Designing a minibinder for a betaproteobacterial cupredoxin domain-containing protein

How can a small helical protein cover a surface where carboxylates crowd around a few nonpolar side chains? Nonpolar groups benefit from burial, whereas charged groups pay a price for leaving water. That is the problem at this site on a cupredoxin domain-containing protein from Betaproteobacteria. Every structure and outcome below comes from computation, with nothing measured.

The target sequence: MKLRSLVVIAAVWTLPTFAQELVVYKIVAKDGKLEPALIEVPAGKRFKLEVANEGTTAVEFESKDLKQEKVVAPGAKASLSINALKSGEYKFFDEFHESTAKGKIIAK

The starting binder, 78 residues long: MSEEDRKLEAAYIALIFVLIARLERVMREEREARRAGRMSEEARERFEREKRRLKEHIPRKKRRFEEFLRRVAEENAQ

The predicted pose of the binder on its target:
Amino acid sequence: MKLRSLVVIAAVWTLPTFAQELVVYKIVAKDGKLEPALIEVPAGKRFKLEVANEGTTAVEFESKDLKQEKVVAPGAKASLSINALKSGEYKFFDEFHESTAKGKIIAK
Amino acid sequence: MSEEDRKLEAAYIALIFVLIARLERVMREEREARRAGRMSEEARERFEREKRRLKEHIPRKKRRFEEFLRRVAEENAQ
């Protein structure tokens, strides 16, 4: 009992708990579109967006609502850290393809 | 300058040119509508909204490009 109990307790307390990484939501830019066009995230939690440009021309991810603007060269990707959002809708688009490359984040 | 930097430089230049070309097109379309006597209140507001957006975005994108070039210059100086 004593030795077995100490080992179990020590193993629990000595195992490292790695810091939680931010949840990453992926957006692919290709063919004048951003996909997915709708992303649901938890309100009140920070997260990351990864914007991957799989096209052959430049992309500029932009959102006034998220306070983000990022140029992404062809074949490149960018990681954007997003502060915790209040419940609501947050629109984004690709400035190069504003009419076709749109989406939104819904924070609930 | 790295290959990544060259691609990003080209992307900034393309962005600025696309926005300038878009502004020129909007201004041309507005002149044509006015000349034809077809400037409804809705059309006028649409032209003004798009011109305002582009006139705000273009200088901001130029500033972002200048910041990028400064960072690249600092990297090359080291």

The target's strands present Glu60, Glu62, Glu69, Val71 and Phe93, and its loops add Ala58, Ala73, Pro74, Glu95, Phe96 and Glu98. The binder meets them with two helices. Each design alters the template, meaning the best binder so far, and is compared with it.

In the binder's first helix, Arg22 forms salt bridges with the target's Glu95 and Glu98 and hydrogen bonds to the Glu95 backbone. What does R22Y do to target engagement? It probably makes it far weaker. The design has no reliably modelled binding arrangement. Tyrosine is neutral and bulky, so the likely problem is that the acidic loop loses a positive partner. The template stays.

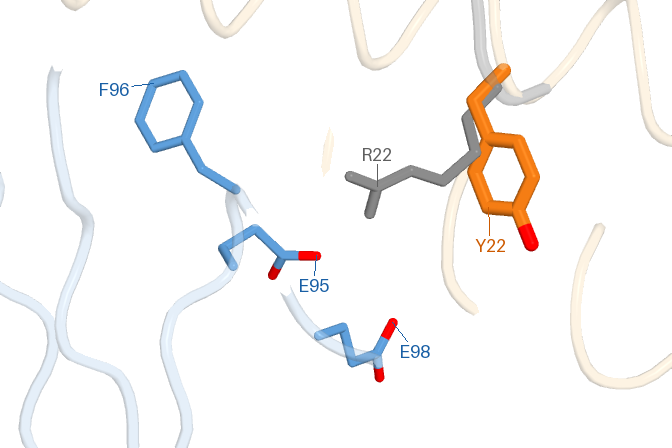
R22Y is overlaid on the template's pose near Glu95, Phe96 and Glu98, with the old side chain gray, the new one orange and target residues blue. Throughout, dashed lines are the polar contacts of just the one model drawn; only those that persist from model to model count as bonds in the text.

Asn76, near the end of the binder's second helix, has no consistent contact with the target. Is N76A a gain-of-affinity change? No, predicted affinity is about the same. Alanine makes no steady contact either, so this position seems to matter little to the interface. Asparagine remains.

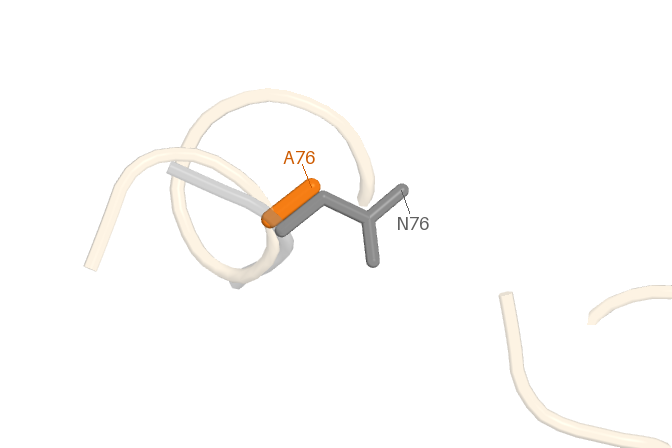
N76A is shown with no target residue close enough to draw.

Lys61, in the binder's second helix, pairs with the target's Glu60, Glu62 and Glu69. Is the K61E design going to bind worse? Yes, far worse in the prediction, which yields no trustworthy complex. Reversing the charge presumably turns attraction to these glutamates into repulsion. The change is dropped.

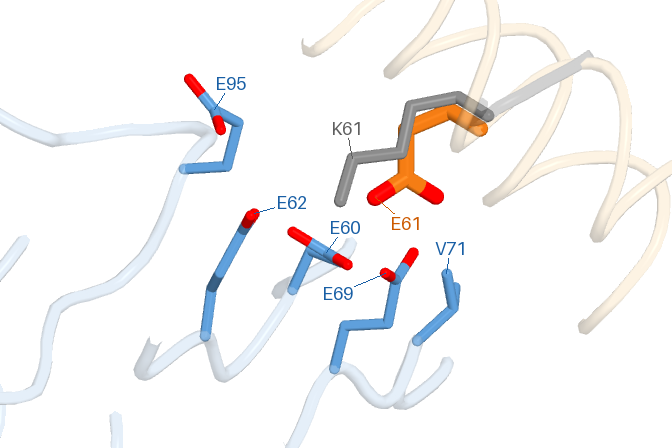
K61E is overlaid on the template's pose beside target Glu60, Glu62, Glu69, Val71 and Glu95.

One turn along, the binder's Arg64 rests against the target's Glu69 and forms a salt bridge with it. What is the expected affinity change for R64K? A decrease. Lysine still touches Glu69 but loses the bridge, and the binder's Arg60 stops packing against that glutamate. Arginine's longer reach may help in this template, which keeps it.

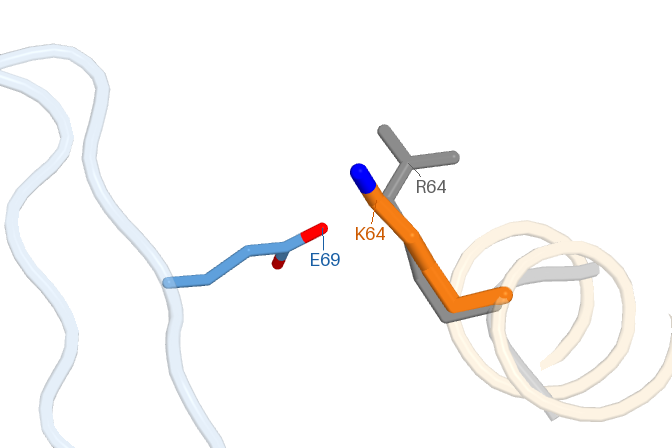
R64K is shown beside target Glu69.

Ala14, in the binder's first helix, lies against the ring of the target's Phe96. How does A14N alter the interaction? The predicted interaction is greatly diminished, and no dependable pose emerges. A larger, polar amide probably fits poorly where a methyl group meets an aromatic ring. Alanine stays.

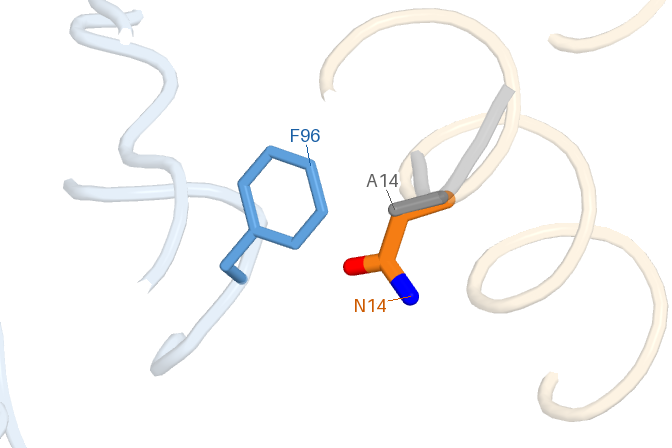
A14N is shown next to target Phe96.

Next door, the binder's Leu15 nestles against the target's Glu60, Glu95 and Phe96. What is the consequence of L15I for engagement? Probably much weaker engagement. Isoleucine keeps Phe96 but trades the glutamates for Ala58 and Val71. The binder's His57 gains a hydrogen bond to Glu60, while its Ala14 leaves Phe96 and its Arg22 loses Glu98. Branching close to the backbone seems to shift how the helix sits, so leucine is retained.

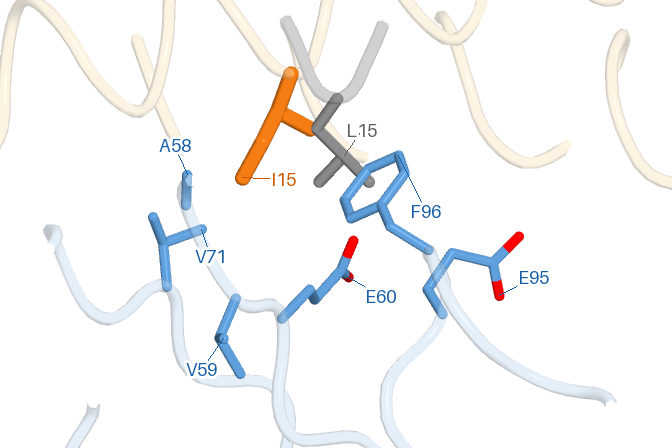
L15I is shown among target Ala58, Glu60, Val71, Glu95 and Phe96.

Back in the loop-facing part of the first helix, the binder's Arg22 bridges to the target's Glu95 and Glu98 and bonds to the Glu95 backbone. Does R22K bring a gain in affinity? Yes, predicted affinity improves. Lysine preserves all these contacts, while the binder's Arg60 loses a salt bridge to Glu62. The contacts do not explain the gain, though the contrast with tyrosine suggests that positive charge matters here. This design becomes the template.

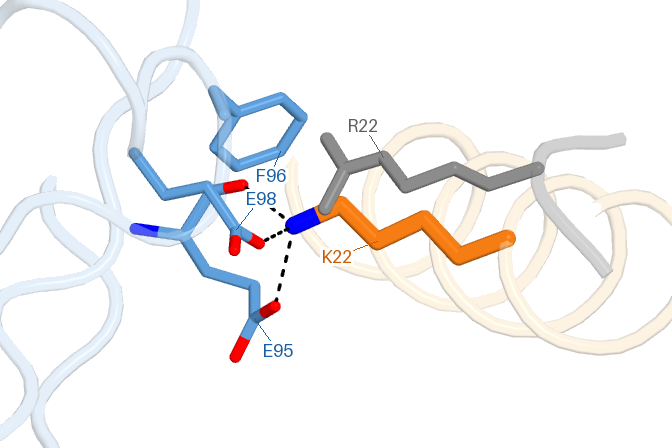
R22K is shown with target Glu95, Phe96 and Glu98.

With Lys22 in place, the binder's Arg64 still forms a salt bridge with the target's Glu69. Will R64K bind worse in this setting? No, it is predicted to bind about equally, although lysine has no lasting target contact. The same change was costly earlier, so the value of this arginine appears to depend on the surrounding interface. The template keeps Arg64.

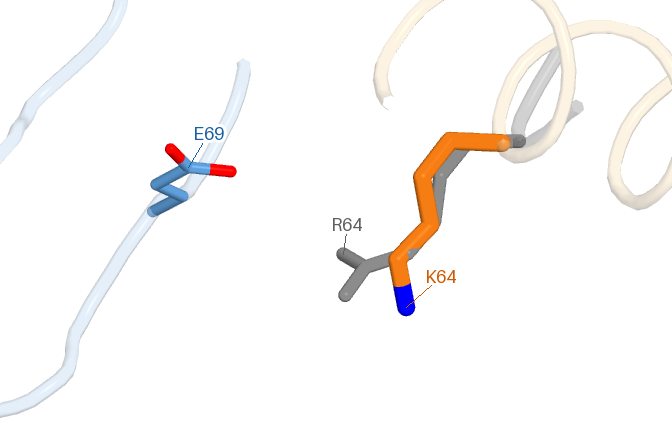
R64K, made alongside Lys22, is shown near target Glu69.

In this template the binder's Lys61 pairs with the target's Glu60 and Glu69. What affinity change is expected for K61L? A large decrease. Leucine only grazes Glu60, Val71 and Phe96. The binder's first helix also rearranges its contacts: Ala11 meets Ala73, Ala14 leaves Phe96, and Leu15 exchanges Glu60 and Glu95 for Ala58 and Val71. Lost charge, a branched shape or both may be responsible. Lysine stays.

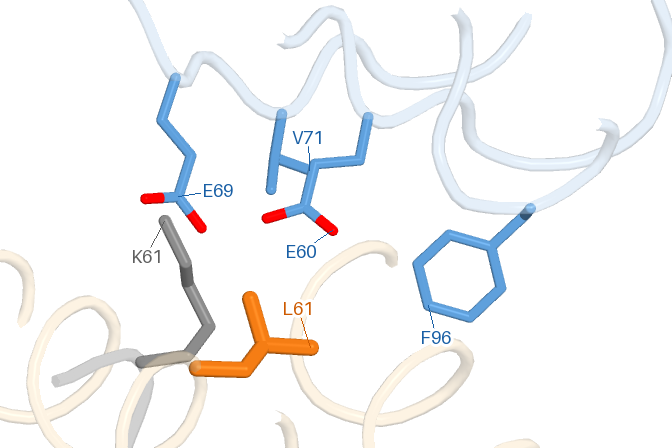
K61L is shown with target Glu60, Glu69, Val71 and Phe96.

The binder's Leu15 still sits against the target's Glu60, Glu95 and Phe96. How does L15M affect the interaction? The modelled interaction is diminished. Methionine touches the same residues, and the binder even adds packing from Ala11 to Ala73 and from Lys61 to Glu69 and Val71. The contacts give no clear cause, though a more flexible chain may fill the space less snugly. The change is not kept.

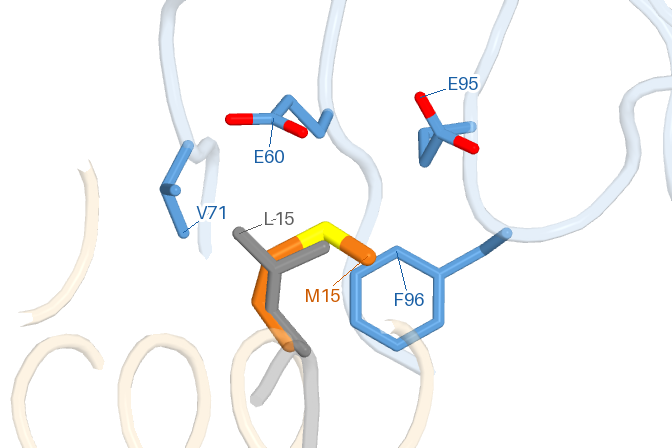
L15M is shown with target Glu60, Val71, Glu95 and Phe96.

His57, in the binder's second helix, hydrogen bonds to the target's Glu60, Glu69 and Glu95. What follows from H57K for target engagement? Probably stronger engagement. Lysine forms salt bridges with Glu60, Glu62, Glu69 and Glu95 and leans on Glu69. The binder's Lys61 also settles against Glu69, while its Arg53 loses Glu98. Histidine is mostly uncharged at neutral pH, so a full positive charge likely suits this acidic cluster better. The template now carries Lys22 and Lys57.

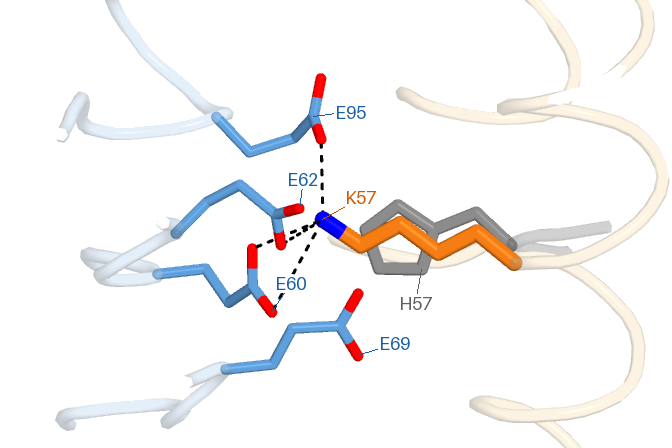
H57K is shown amid target Glu60, Glu62, Glu69 and Glu95.

The binder's Lys61 now bridges to the target's Glu60 and Glu69 and lies along the latter. Is K61M a gain-of-affinity change? Yes, computed affinity rises. Methionine merely brushes Glu69. The binder's Lys57 gives up that glutamate, while its Arg64 gains a salt bridge to it and a hydrogen bond to its backbone. Perhaps Lys57 makes a second nearby charge unnecessary, and methionine keeps lysine's unbranched shape. Leucine was tested without Lys57, so shape and context cannot be separated. Met61 joins the template.

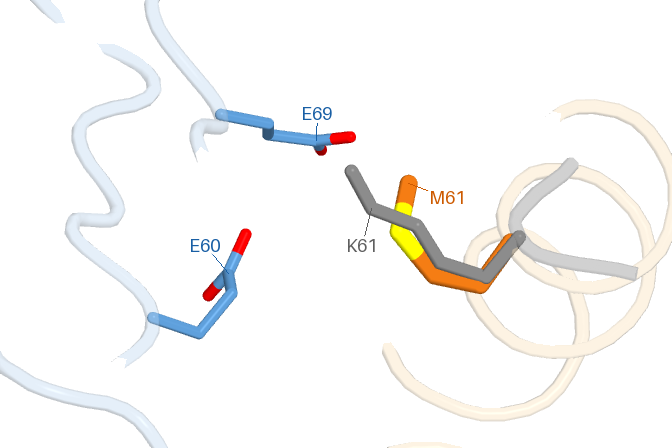
K61M is shown near target Glu60 and Glu69.

Ala11, in the binder's first helix, lightly touches the target's Ala58, Val71, Ala73 and Phe96. Is A11F going to bind worse? Yes, it is predicted to bind much worse. The ring presses on Ala58, Val71 and Phe96, and the binder's Lys57 regains Glu69. However, the binder's Leu8 and Tyr12 lose Val71, and its Arg64 loses the backbone hydrogen bond. The added bulk probably props this end of the interface open. Alanine remains.

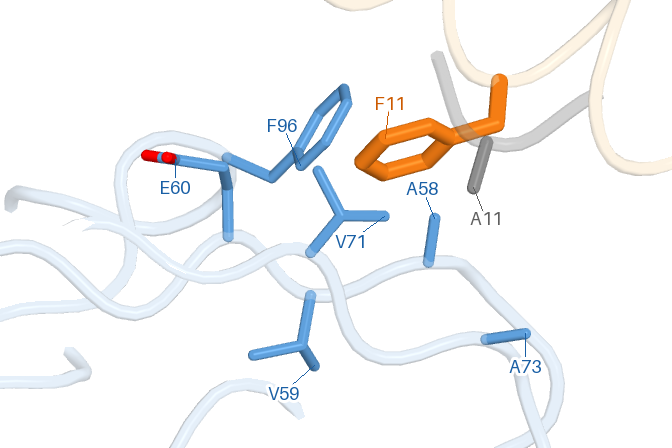
A11F is shown among target Ala58, Val71, Ala73 and Phe96.

Arg60, in the binder's second helix, forms a salt bridge with the target's Glu69. What is the expected effect of R60L on affinity? A decrease. Leucine makes only glancing contact with Glu69, and a hydrocarbon side chain apparently cannot replace the charge pair. The template is unchanged.

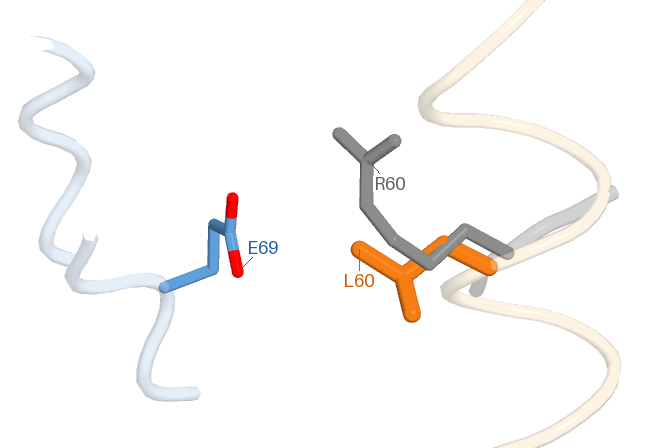
R60L is shown beside target Glu69.

Starting again from the binder's Arg60 and its bridge to the target's Glu69, how does R60I alter the interaction? The predicted interaction is sharply diminished. Isoleucine has no consistent contact with the target. Like leucine it lacks a charge, and its lower preference for helices may add to the cost. Arginine stays.

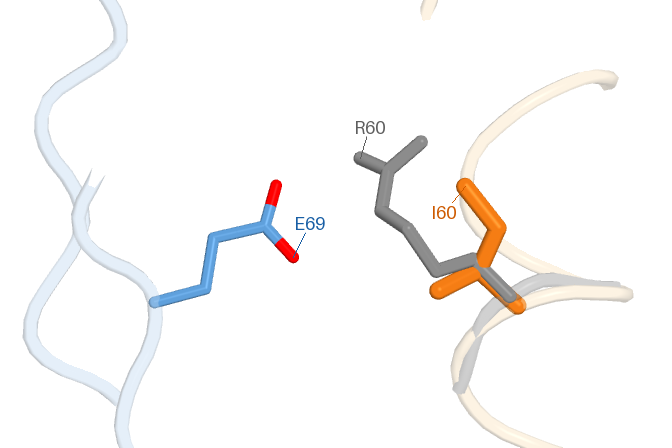
R60I is shown near target Glu69.

R60D replaces the same binder arginine, the partner of the target's Glu69, with aspartate. What happens to engagement? It is probably far weaker. Aspartate puts a negative charge near Glu69. The binder's Ala11, Ala14 and Leu15 also switch contacts as they did with K61L. Repulsion plausibly shifts the binder, and the variants at this position together suggest a need for positive charge. The change is discarded.

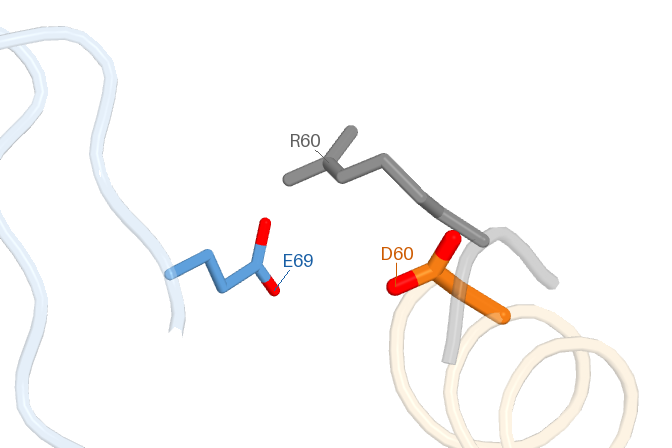
R60D is shown next to target Glu69.

The binder's Leu15 lies between the target's Phe96 and the acidic Glu60 and Glu95, touching each. Is L15R a gain-of-affinity change? No, predicted affinity falls steeply, and no convincing bound arrangement is found. Despite the nearby glutamates, arginine is probably too long and polar for this spot. Isoleucine and methionine also fall short, pointing to leucine's particular shape. The template stands.

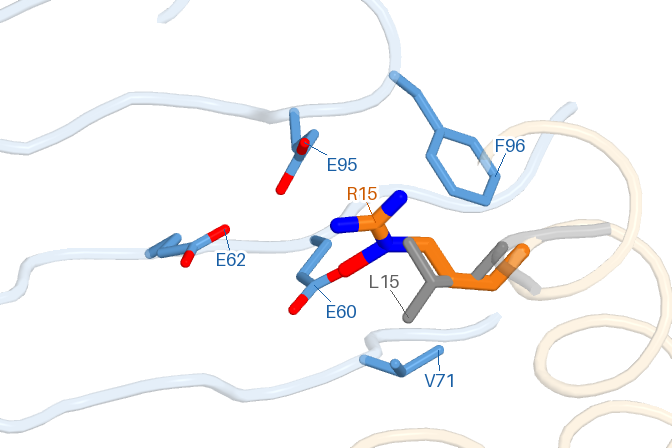
L15R is shown with target Glu60, Glu62, Val71, Glu95 and Phe96.

The best design carries R22K, H57K and K61M. It is predicted to bind far better than the starting binder, with a confidently modelled interface.

Its sequence: MSEEDRKLEAAYIALIFVLIAKLERVMREEREARRAGRMSEEARERFEREKRRLKEKIPRMKRRFEEFLRRVAEENAQ

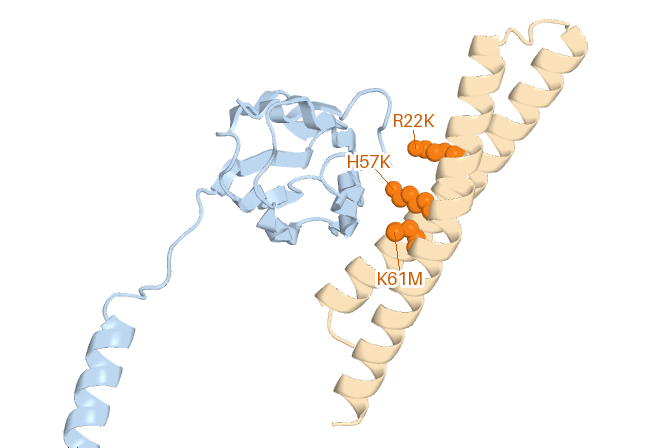
The final complex shows the target in pale blue and the binder in pale orange, with the side chains changed by R22K, H57K and K61M as orange spheres.

What does this target want from a binder? The predictions favor a closely fitted, largely nonpolar first helix. The binder's Leu8 and Tyr12 cover the target's Val71, its Ala14, Leu15 and Val18 meet Phe96, and its Leu19 rests on Glu95. Among the residues tried, small alanines do best at 11 and 14, and leucine at 15.

Around that patch, they favor well-placed positive charges on the binder: Lys22 for the target's Glu95 and Glu98, Lys57 for Glu60, Glu62 and Glu95, and Arg60 and Arg64 for Glu69. The binder's Arg53 also pairs with Glu95 and Glu98, though it is never varied. Not every position near a glutamate needs a charge, since methionine is preferred at 61 once Lys57 is present. The predictions disfavor acidic residues at binder positions 60 and 61, loss of charge at 22 or 60, and bulky or polar replacements in the snug patch against Val71 and Phe96.